# Mutating a minibinder against an Xcc1710-like domain

The starting design is a 66-residue helical minibinder against an Xcc1710-like domain-containing protein from Pseudomonadota. All structures and binding effects here come from computation, not measurement.

Target: MRAKRRPVNVDRRTFVKIHLDTGDGRRLIRGYDPGRLRIDDLVYEHSVILMPDEVVPDWRPRHFGELDATSLAELAAGSPEIILLGTGGVLRFPPPAWLAPFMQARIGVECMDTAAACRTYNLLMSEGRRVAAGLLLADPPP

Starting design: MSKYAELFARMFEIKPPEFKAQGLEYVRNNAAYRFALAEYVPEEDREEVRRVIRRGQEDAERRVAQ

Structure prediction before any mutation:
């Protein structure tokens, strides 16, 4: 059994549990660097799935090269209107066939580099949309 | 317009800050991918979704050319 990864605290004085930050579960992405994602006061160093009221801190693919149809299907678990896929340092496109279940379910899907996905997630969340995001924080090896 | 087509149109309105710096190749590659996805959309929505993608591509290309 693998232990789930947990967010790294930046400072104990500033630690805030993810699901208690806003009372209603709205979260904002505060920063992104390769390998590091800051949501409110917590830093994540592994790929995540973002939901409006929950962060799933241990999304299995570390980078685009580990993505597959199964890991993508996990993004639909909360019945979002829109799925954002943050593909790392540059825009990458998975095989379109892997997204067919989303298209059949009329779930919107957009691929973009992870920095853009973070900004787009914040924007859609501020508009009250049901958005999910799969955020890859690293790139495949050269 | 269906809610699904509205969702596609909305995504074209959301532009990453790097959008203009990446140029026409980015716009064309992104549009081509969206057309490929449209083949998996339920049949009754498919042509409406294609119209939305086409309009979004034309608008994005205009903005890059400015």
């Amino acid at each position: 059994m693998r232990a789930k990864r947990r967010p790294v605290n930046v400072d104990r004085r500033t630690f805030v549990k993810i699901h208690l930050d806003t009372g209603d579960g709205r979260r904002l992405i505060r920063g992104y660097d390769p390998g590091r994602l800051r949501i409110d006061d917590l830093v994540y160093e592994h790929s995540v799935i973002l939901m409006p009221d929950e962060v799933v801190p241990d999304w299995r693919p570390r980078h685009f090269g580990e993505l597959d149809a199964t890991s993508l299907a996990e993004l639909a678990a909360g019945s979002p209107e829109i799925i954002l896929l943050g593909t790392g340092g540059v825009l990458r496109f998975p095989p379109p066939a892997w997204l067919a279940p989303f298209m059949q379910a009329r779930i919107g899907v957009e691929c973009m580099d992870t920095a853009a996905a973070c900004r787009t997630y914040n924007l859609l969340m501020s508009e009250g949309r049901r958005v999910a995001a799969g955020l890859l924080l690293a790139d495949p090896p050269p | 317009m269906s809610k699904y087509a509205e969702l596609f149109a909305r995504m074209f309105e959301i532009k990453p800050p790097e959008f203009k710096a990446q140029g026409l190749e980015y716009v064309r590659n992104n549009a081509a991918y969206r057309f490929a996805l449209a083949e998996y959309v339920p049949e009754e929505d498919r042509e409406e979704v294609r119209r939305v993608i086409r309009r979004g591509q034309e608008d994005a290309e205009r903005r890059v050319a400015q």

Residues numbered 81 and above belong to the target, and lower numbers to the binder. Binder helix 2 lays Y33, A36, L37 and Y40 across a nonpolar patch formed by F93, P94, P96, L99 and M103. Helix 1 runs from R106 and M103 past I82 to A116 and R119. Salt bridges join R10 to E127, E18 to R119, R34 to E110, and both E44 and D45 to R106. This design is the first lead.

## Round 1: L7M, A21R and R34Y

Following these mutations, the modelled complex is about equally stable. M7 reaches M103, R106, I107 and G108, where leucine only grazed the target. R21 settles against the like-charged R119, and Y34 trades the salt bridge with E110 for a hydrogen bond. Gains and losses may cancel, and the lead is unchanged.

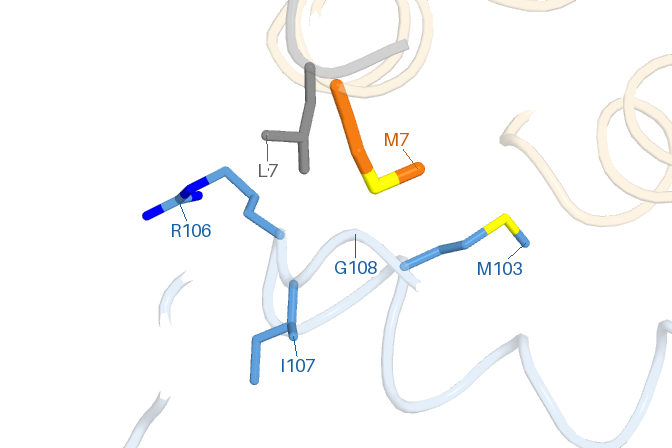
L7M, with the old binder overlaid on the new pose, the old side chain gray, the new one orange, and target M103, R106, I107 and G108 blue. The close-ups each come from a single predicted structure, whose polar contacts are dashed; the text counts only contacts that most of the models share.

## Round 2: R10N, I14S and Y40M

Predicted binding is on par with that of the current lead. N10 gives up the E127 salt bridge but also escapes the positive charge of R129. S14, like isoleucine, hardly touches the target, while M40 keeps P96 and A97 and loses A100 and M103. The starting design remains the lead.

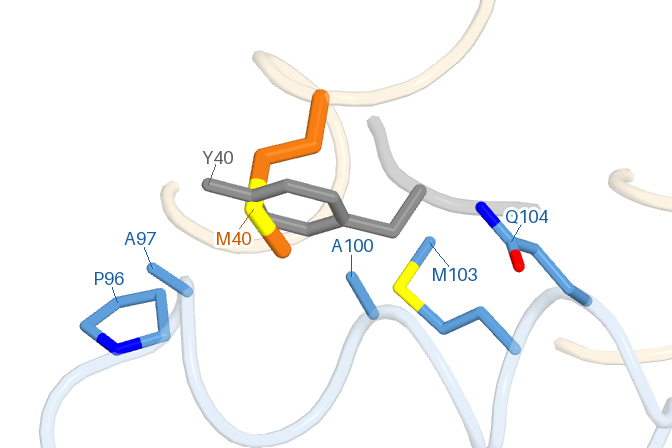
Y40M beside target P96, A97, A100, M103 and Q104.

## Round 3: R10E, V41I and E44I

Incorporating these mutations is expected to reduce affinity sharply. No reliable pose emerges, so the new contacts are unknown. E10 would put an acid near E127, and I44 cannot pair with R106, but neither can be singled out, nor can the enlargement of V41 beside M103. The set is dropped.

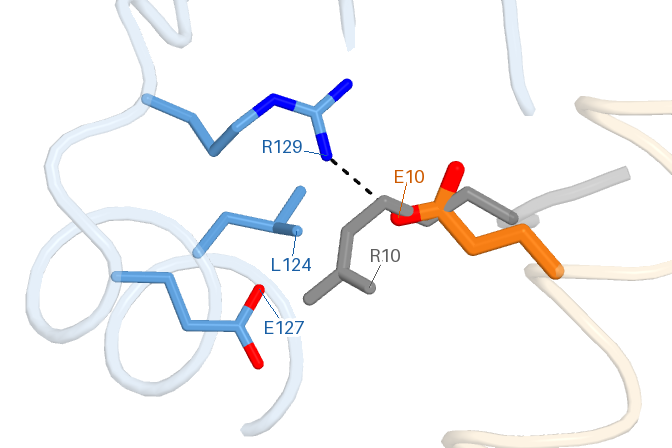
R10E with target L124, E127 and R129.

## Round 4: A21R, A36E and L37M

This set is predicted to leave the binder holding the target more tightly. In helix 2, M37 covers L99 and M103 but releases P96, which E36 still touches. In helix 1, R21 rests against R119, and the unmutated K15 now packs on E110 and M112. Flexible methionine may fit the nonpolar patch better than branched leucine, though this round cannot divide the credit. All three mutations enter the new lead.

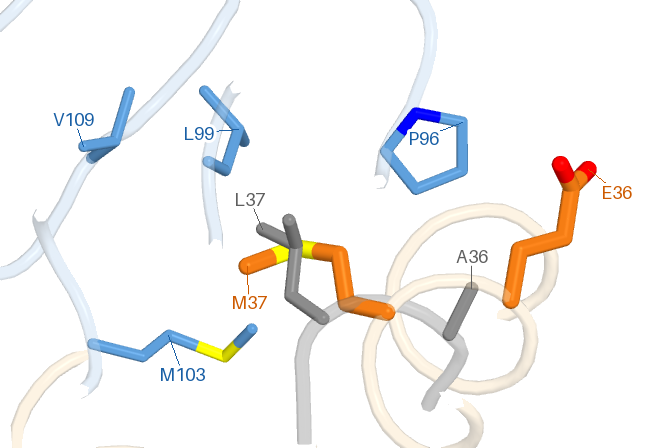
L37M and A36E with target P96, L99, M103 and V109.

## Round 5: Y4E, M11K and Q22N

Modelled against the target, this variant shows a large loss in affinity. In the lead, Y4 packs on M103, M11 packs on E110, and Q22 hydrogen-bonds to D113. The variant adopts a different pose in which none of the replacements makes steady contact. Charging two packing residues and shortening a third side chain plausibly unseats helix 1, and the lead stays.

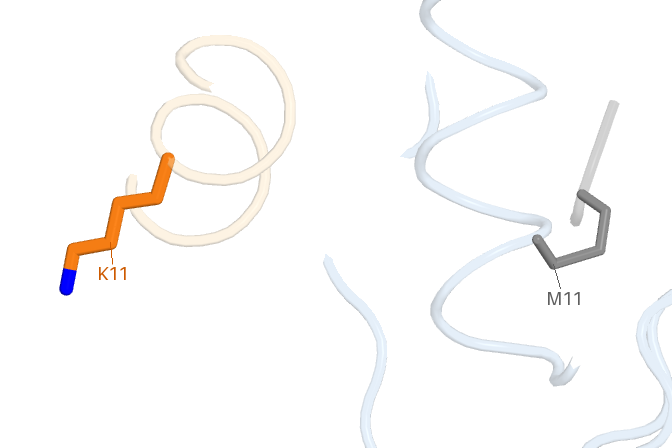
M11K, with the old binder overlaid on the new pose and no target residue close enough to draw.

## Round 6: N30Q

N30Q likely makes a tighter binder than the current lead, according to the prediction. In helix 2, N30 only brushes L91, F93, E110 and C111. Glutamine packs on F93 and hydrogen-bonds to the backbone of C111, so its extra methylene apparently supplies the missing reach. N30Q is carried forward.

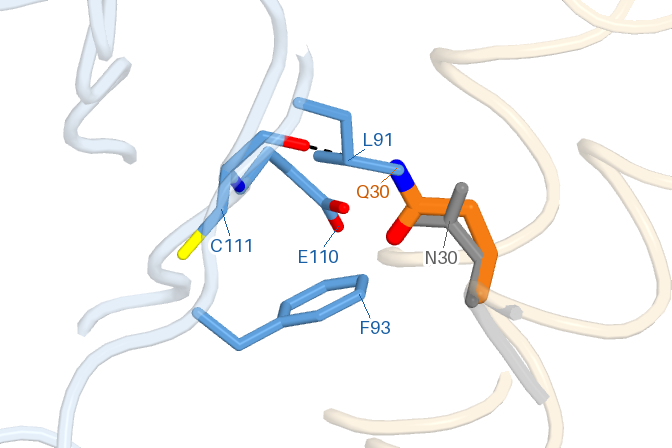
N30Q among target L91, F93, E110 and C111.

## Round 7: P16G, N29A and E36Q

Following these mutations, the complex is computed to be less stable. Position 16 has no steady contact before or after, A29 packs on the F93 that asparagine only grazed, and Q36 stays on P96. Elsewhere, R10 regains E127, but K3 loses its hold on Q104 and R106, and Y4 moves from M103 to R106. Glycine may loosen helix 1, though no cause is isolated. The set is not kept.

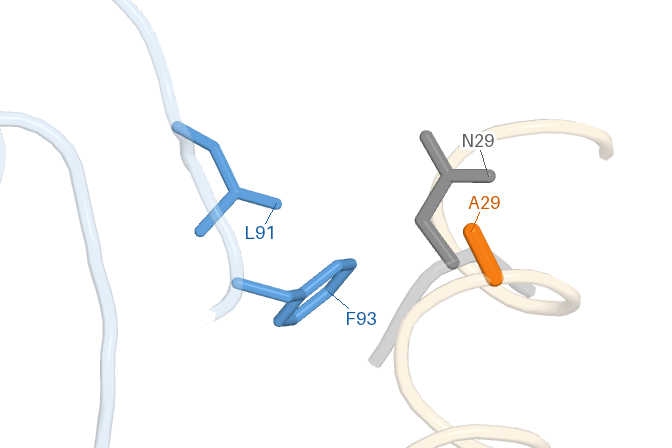
N29A next to target L91 and F93.

## Round 8: M37L

Predicted binding after this reversion is far worse than that of the current lead. Leucine packs on P96 and L99, where methionine covers L99 and M103. Helix 1 also loses the contacts of K3 with Q104, Y4 with M103 and K15 with E110. M37 is retained, and its reach toward M103 may help seat both helices.

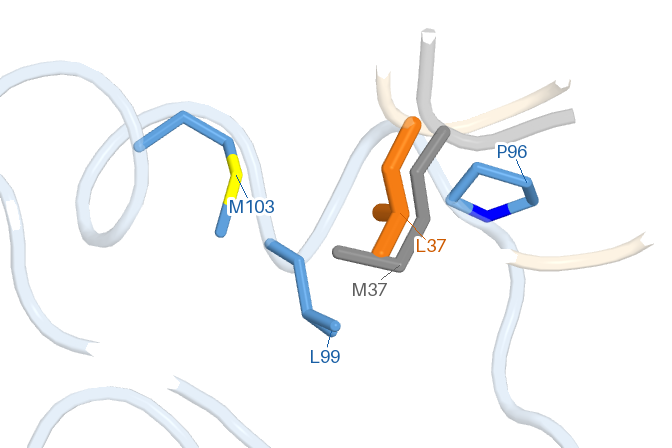
M37L with target P96, L99 and M103.

## Round 9: R10D, N29A and E36Q

Incorporating this set is predicted to cut affinity steeply. The lead's R10 hydrogen-bonds to the backbones of E81 and R106, whereas D10 finds no steady partner. K15 also loses E110 and C111. Because A29 and Q36 make the same contacts as in the milder round 7, suspicion falls on D10. The lead stands.

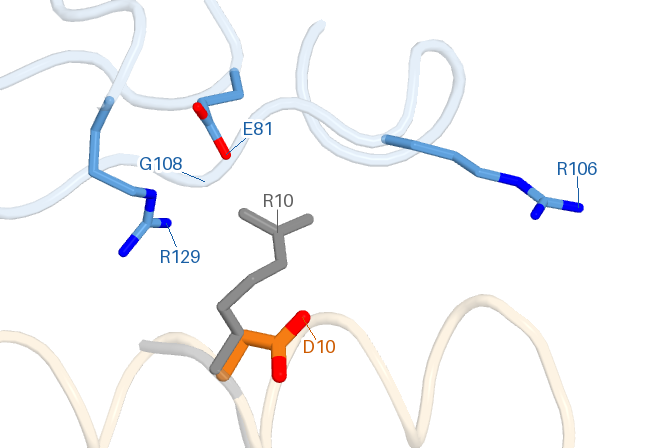
R10D with target E81, R106, G108 and R129.

## Round 10: M37Q

M37Q probably leaves the binder far more weakly bound in the model, and no dependable pose is found. Glutamine is similar to methionine in length, but its amide would face L99 and M103, whose side chains are poor hydrogen-bond partners. Together with round 8, this suggests that the site needs both flexible reach and a nonpolar tip. Methionine stays.

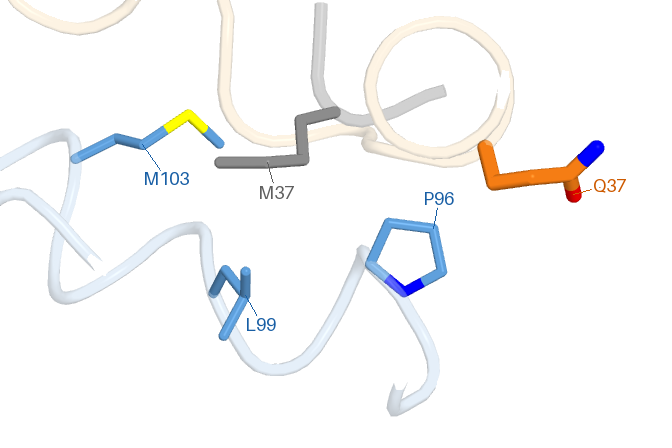
M37Q, with the variant overlaid on the earlier pose, beside target P96, L99 and M103.

## Round 11: L7M

Variant L7M shows a large computed loss in affinity. Leucine now packs on M103, R106 and I107, and methionine keeps these and adds G108. However, K3 loses its hydrogen bond to Q104 and Y4 leaves M103, so the longer side chain may displace the start of helix 1. The mutation is dropped. It was part of a neutral set in round 1, a reminder that context matters.

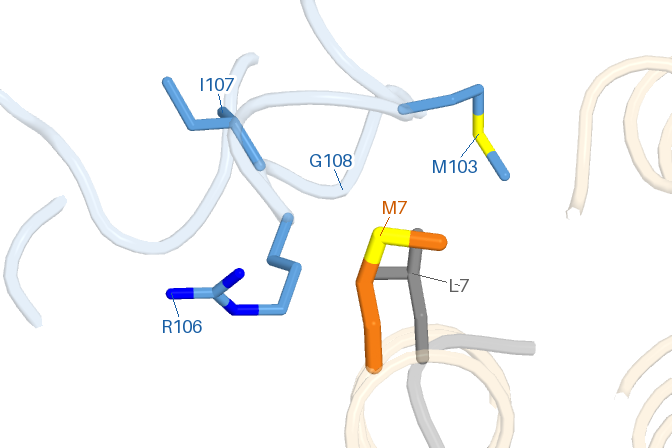
L7M against target M103, R106, I107 and G108.

## Round 12: L7Q, E36Q and M37L

These mutations are expected to make a much looser binder than the current lead. Q7 loses all of leucine's steady packing, K3 lets go of Q104 and R106, and Q36 remains on P96. L37 touches P96, L99 and, this time, M103, so simply touching M103 does not ensure a good result. M37L is already costly alone, which leaves the share of the others unknown. None is kept.

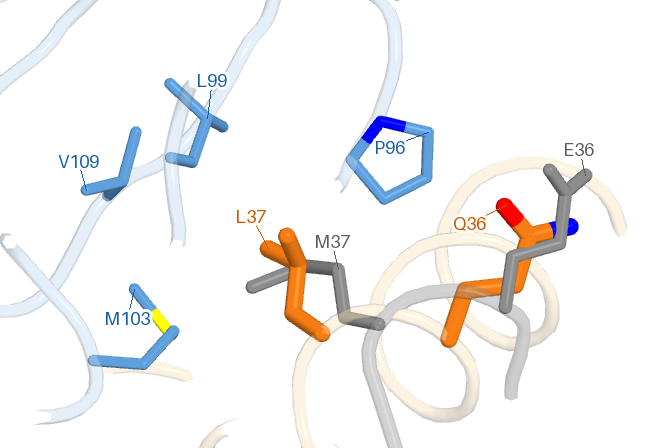
M37L and E36Q with target P96, L99, M103 and V109.

## Round 13: L7I, Q30Y and R34Y

Following this set, the predicted complex is much less stable. I7 packs on E81 and I82 instead of M103, R106 and I107. Y30 keeps F93 but exchanges the C111 backbone bond for contact with E110, and Y34 replaces its E110 salt bridge with a hydrogen bond. Any of these trades could be responsible, and the lead is unchanged.

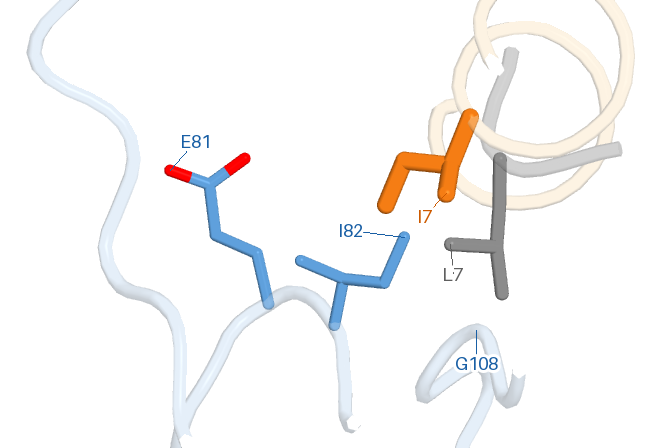
L7I, with the old binder overlaid on the new pose, near target E81, I82 and G108.

## Round 14: Y4L, M11K and K15Y

Modelled binding falls far below that of the current lead. The pose shifts, and L4 loses tyrosine's packing on M103 and Q104. K11 leaves E110 for I82, G108 and the backbones of E81 and R106. Y15 turns to T120, L123 and L124, abandoning lysine's salt bridge with E110, packing on M112 and bond to the C111 backbone. The new contacts apparently fail to replace the old, so the set is dropped.

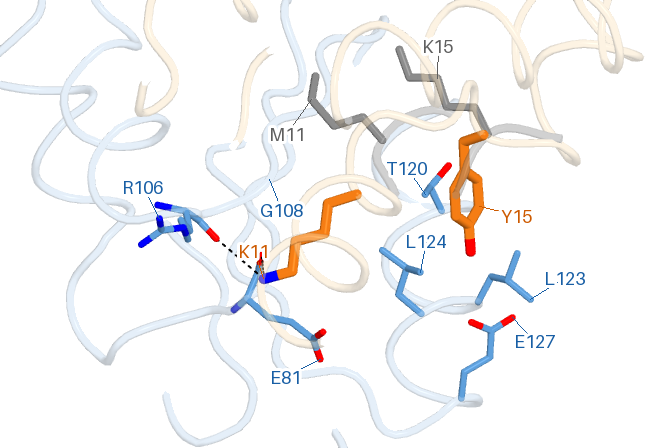
K15Y and M11K with target E81, R106, G108, T120, L123, L124 and E127.

## Round 15: R10D

Incorporating R10D alone is predicted to reduce affinity. Aspartate turns the like-charge encounter with R129 into a salt bridge, but it cannot donate arginine's hydrogen bonds to the E81 and R106 backbones. Those bonds seem to be worth more. The starting design lacks them, which may be why it tolerates N10 in round 2. R10 stays.

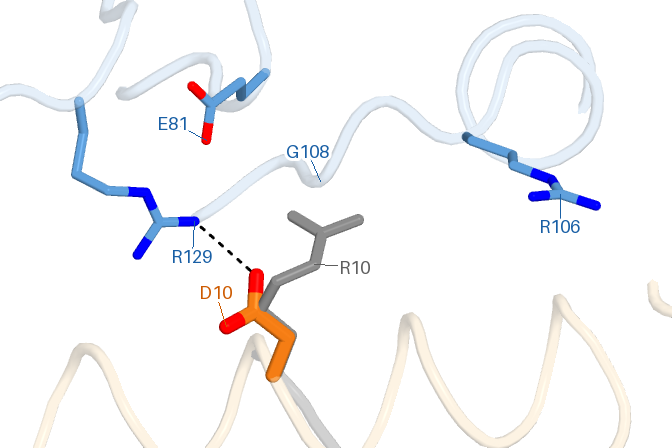
R10D near target E81, R106, G108 and R129.

## Round 16: E18Q

E18Q probably leaves the binder less tightly bound in the model. In helix 1, glutamate packs on A116 and forms a salt bridge with R119, while neutral glutamine only grazes R119. K15 also loses E110 and C111, suggesting that the charge pair steadies this stretch of helix. E18 is retained.

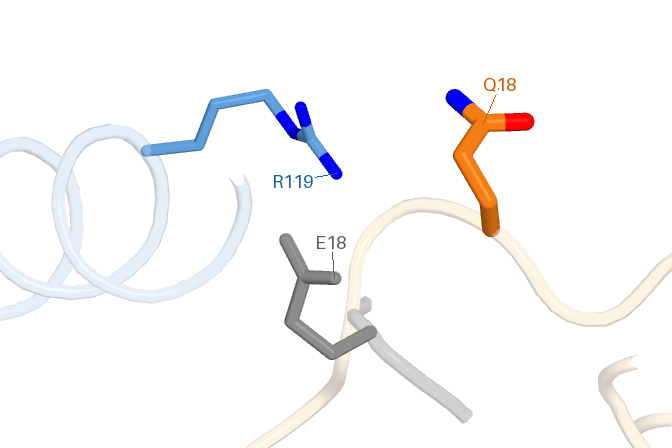
E18Q, with the old binder overlaid on the new pose, beside target R119.

## The resulting design

The best design is the lead from round 6, carrying A21R, N30Q, A36E and L37M. Its predicted binding is far better than that of the starting design, and its interface is modelled with confidence.

Final design: MSKYAELFARMFEIKPPEFKRQGLEYVRNQAAYRFEMAEYVPEEDREEVRRVIRRGQEDAERRVAQ

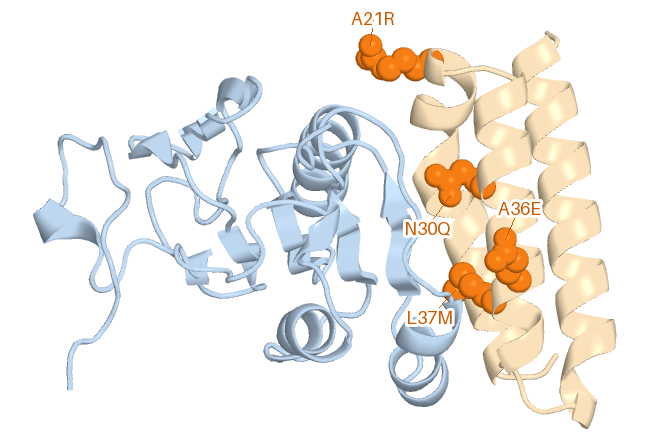
The final complex, with the target pale blue, the binder pale orange, and side chains that differ from the start as orange spheres.

## What this target wants from a binder

On helix 2, the predictions favor nonpolar cover for the patch from F93 to M103, supplied by Y33, Y40 and especially M37, where both leucine and glutamine fare badly. Position 30 suits glutamine, which is long enough to bond with the C111 backbone.

On helix 1, they favor leucine at 7 against M103, R106 and I107, a long hydrogen-bond donor at 10 for the E81 and R106 backbones, and an acid at 18 for R119. Y4 on M103, and M11, K15 and R34 around E110, also carry the modelled interface, though they are changed only in groups. R21 and E36 likewise have no individually established benefit.

The predictions argue against polar groups on the M103 patch, an acid at position 10, and extra contacts that cost existing ones. Backbone hydrogen bonds and the seating of K3, Y4 and K15 deserve checking after any mutation, even a distant one.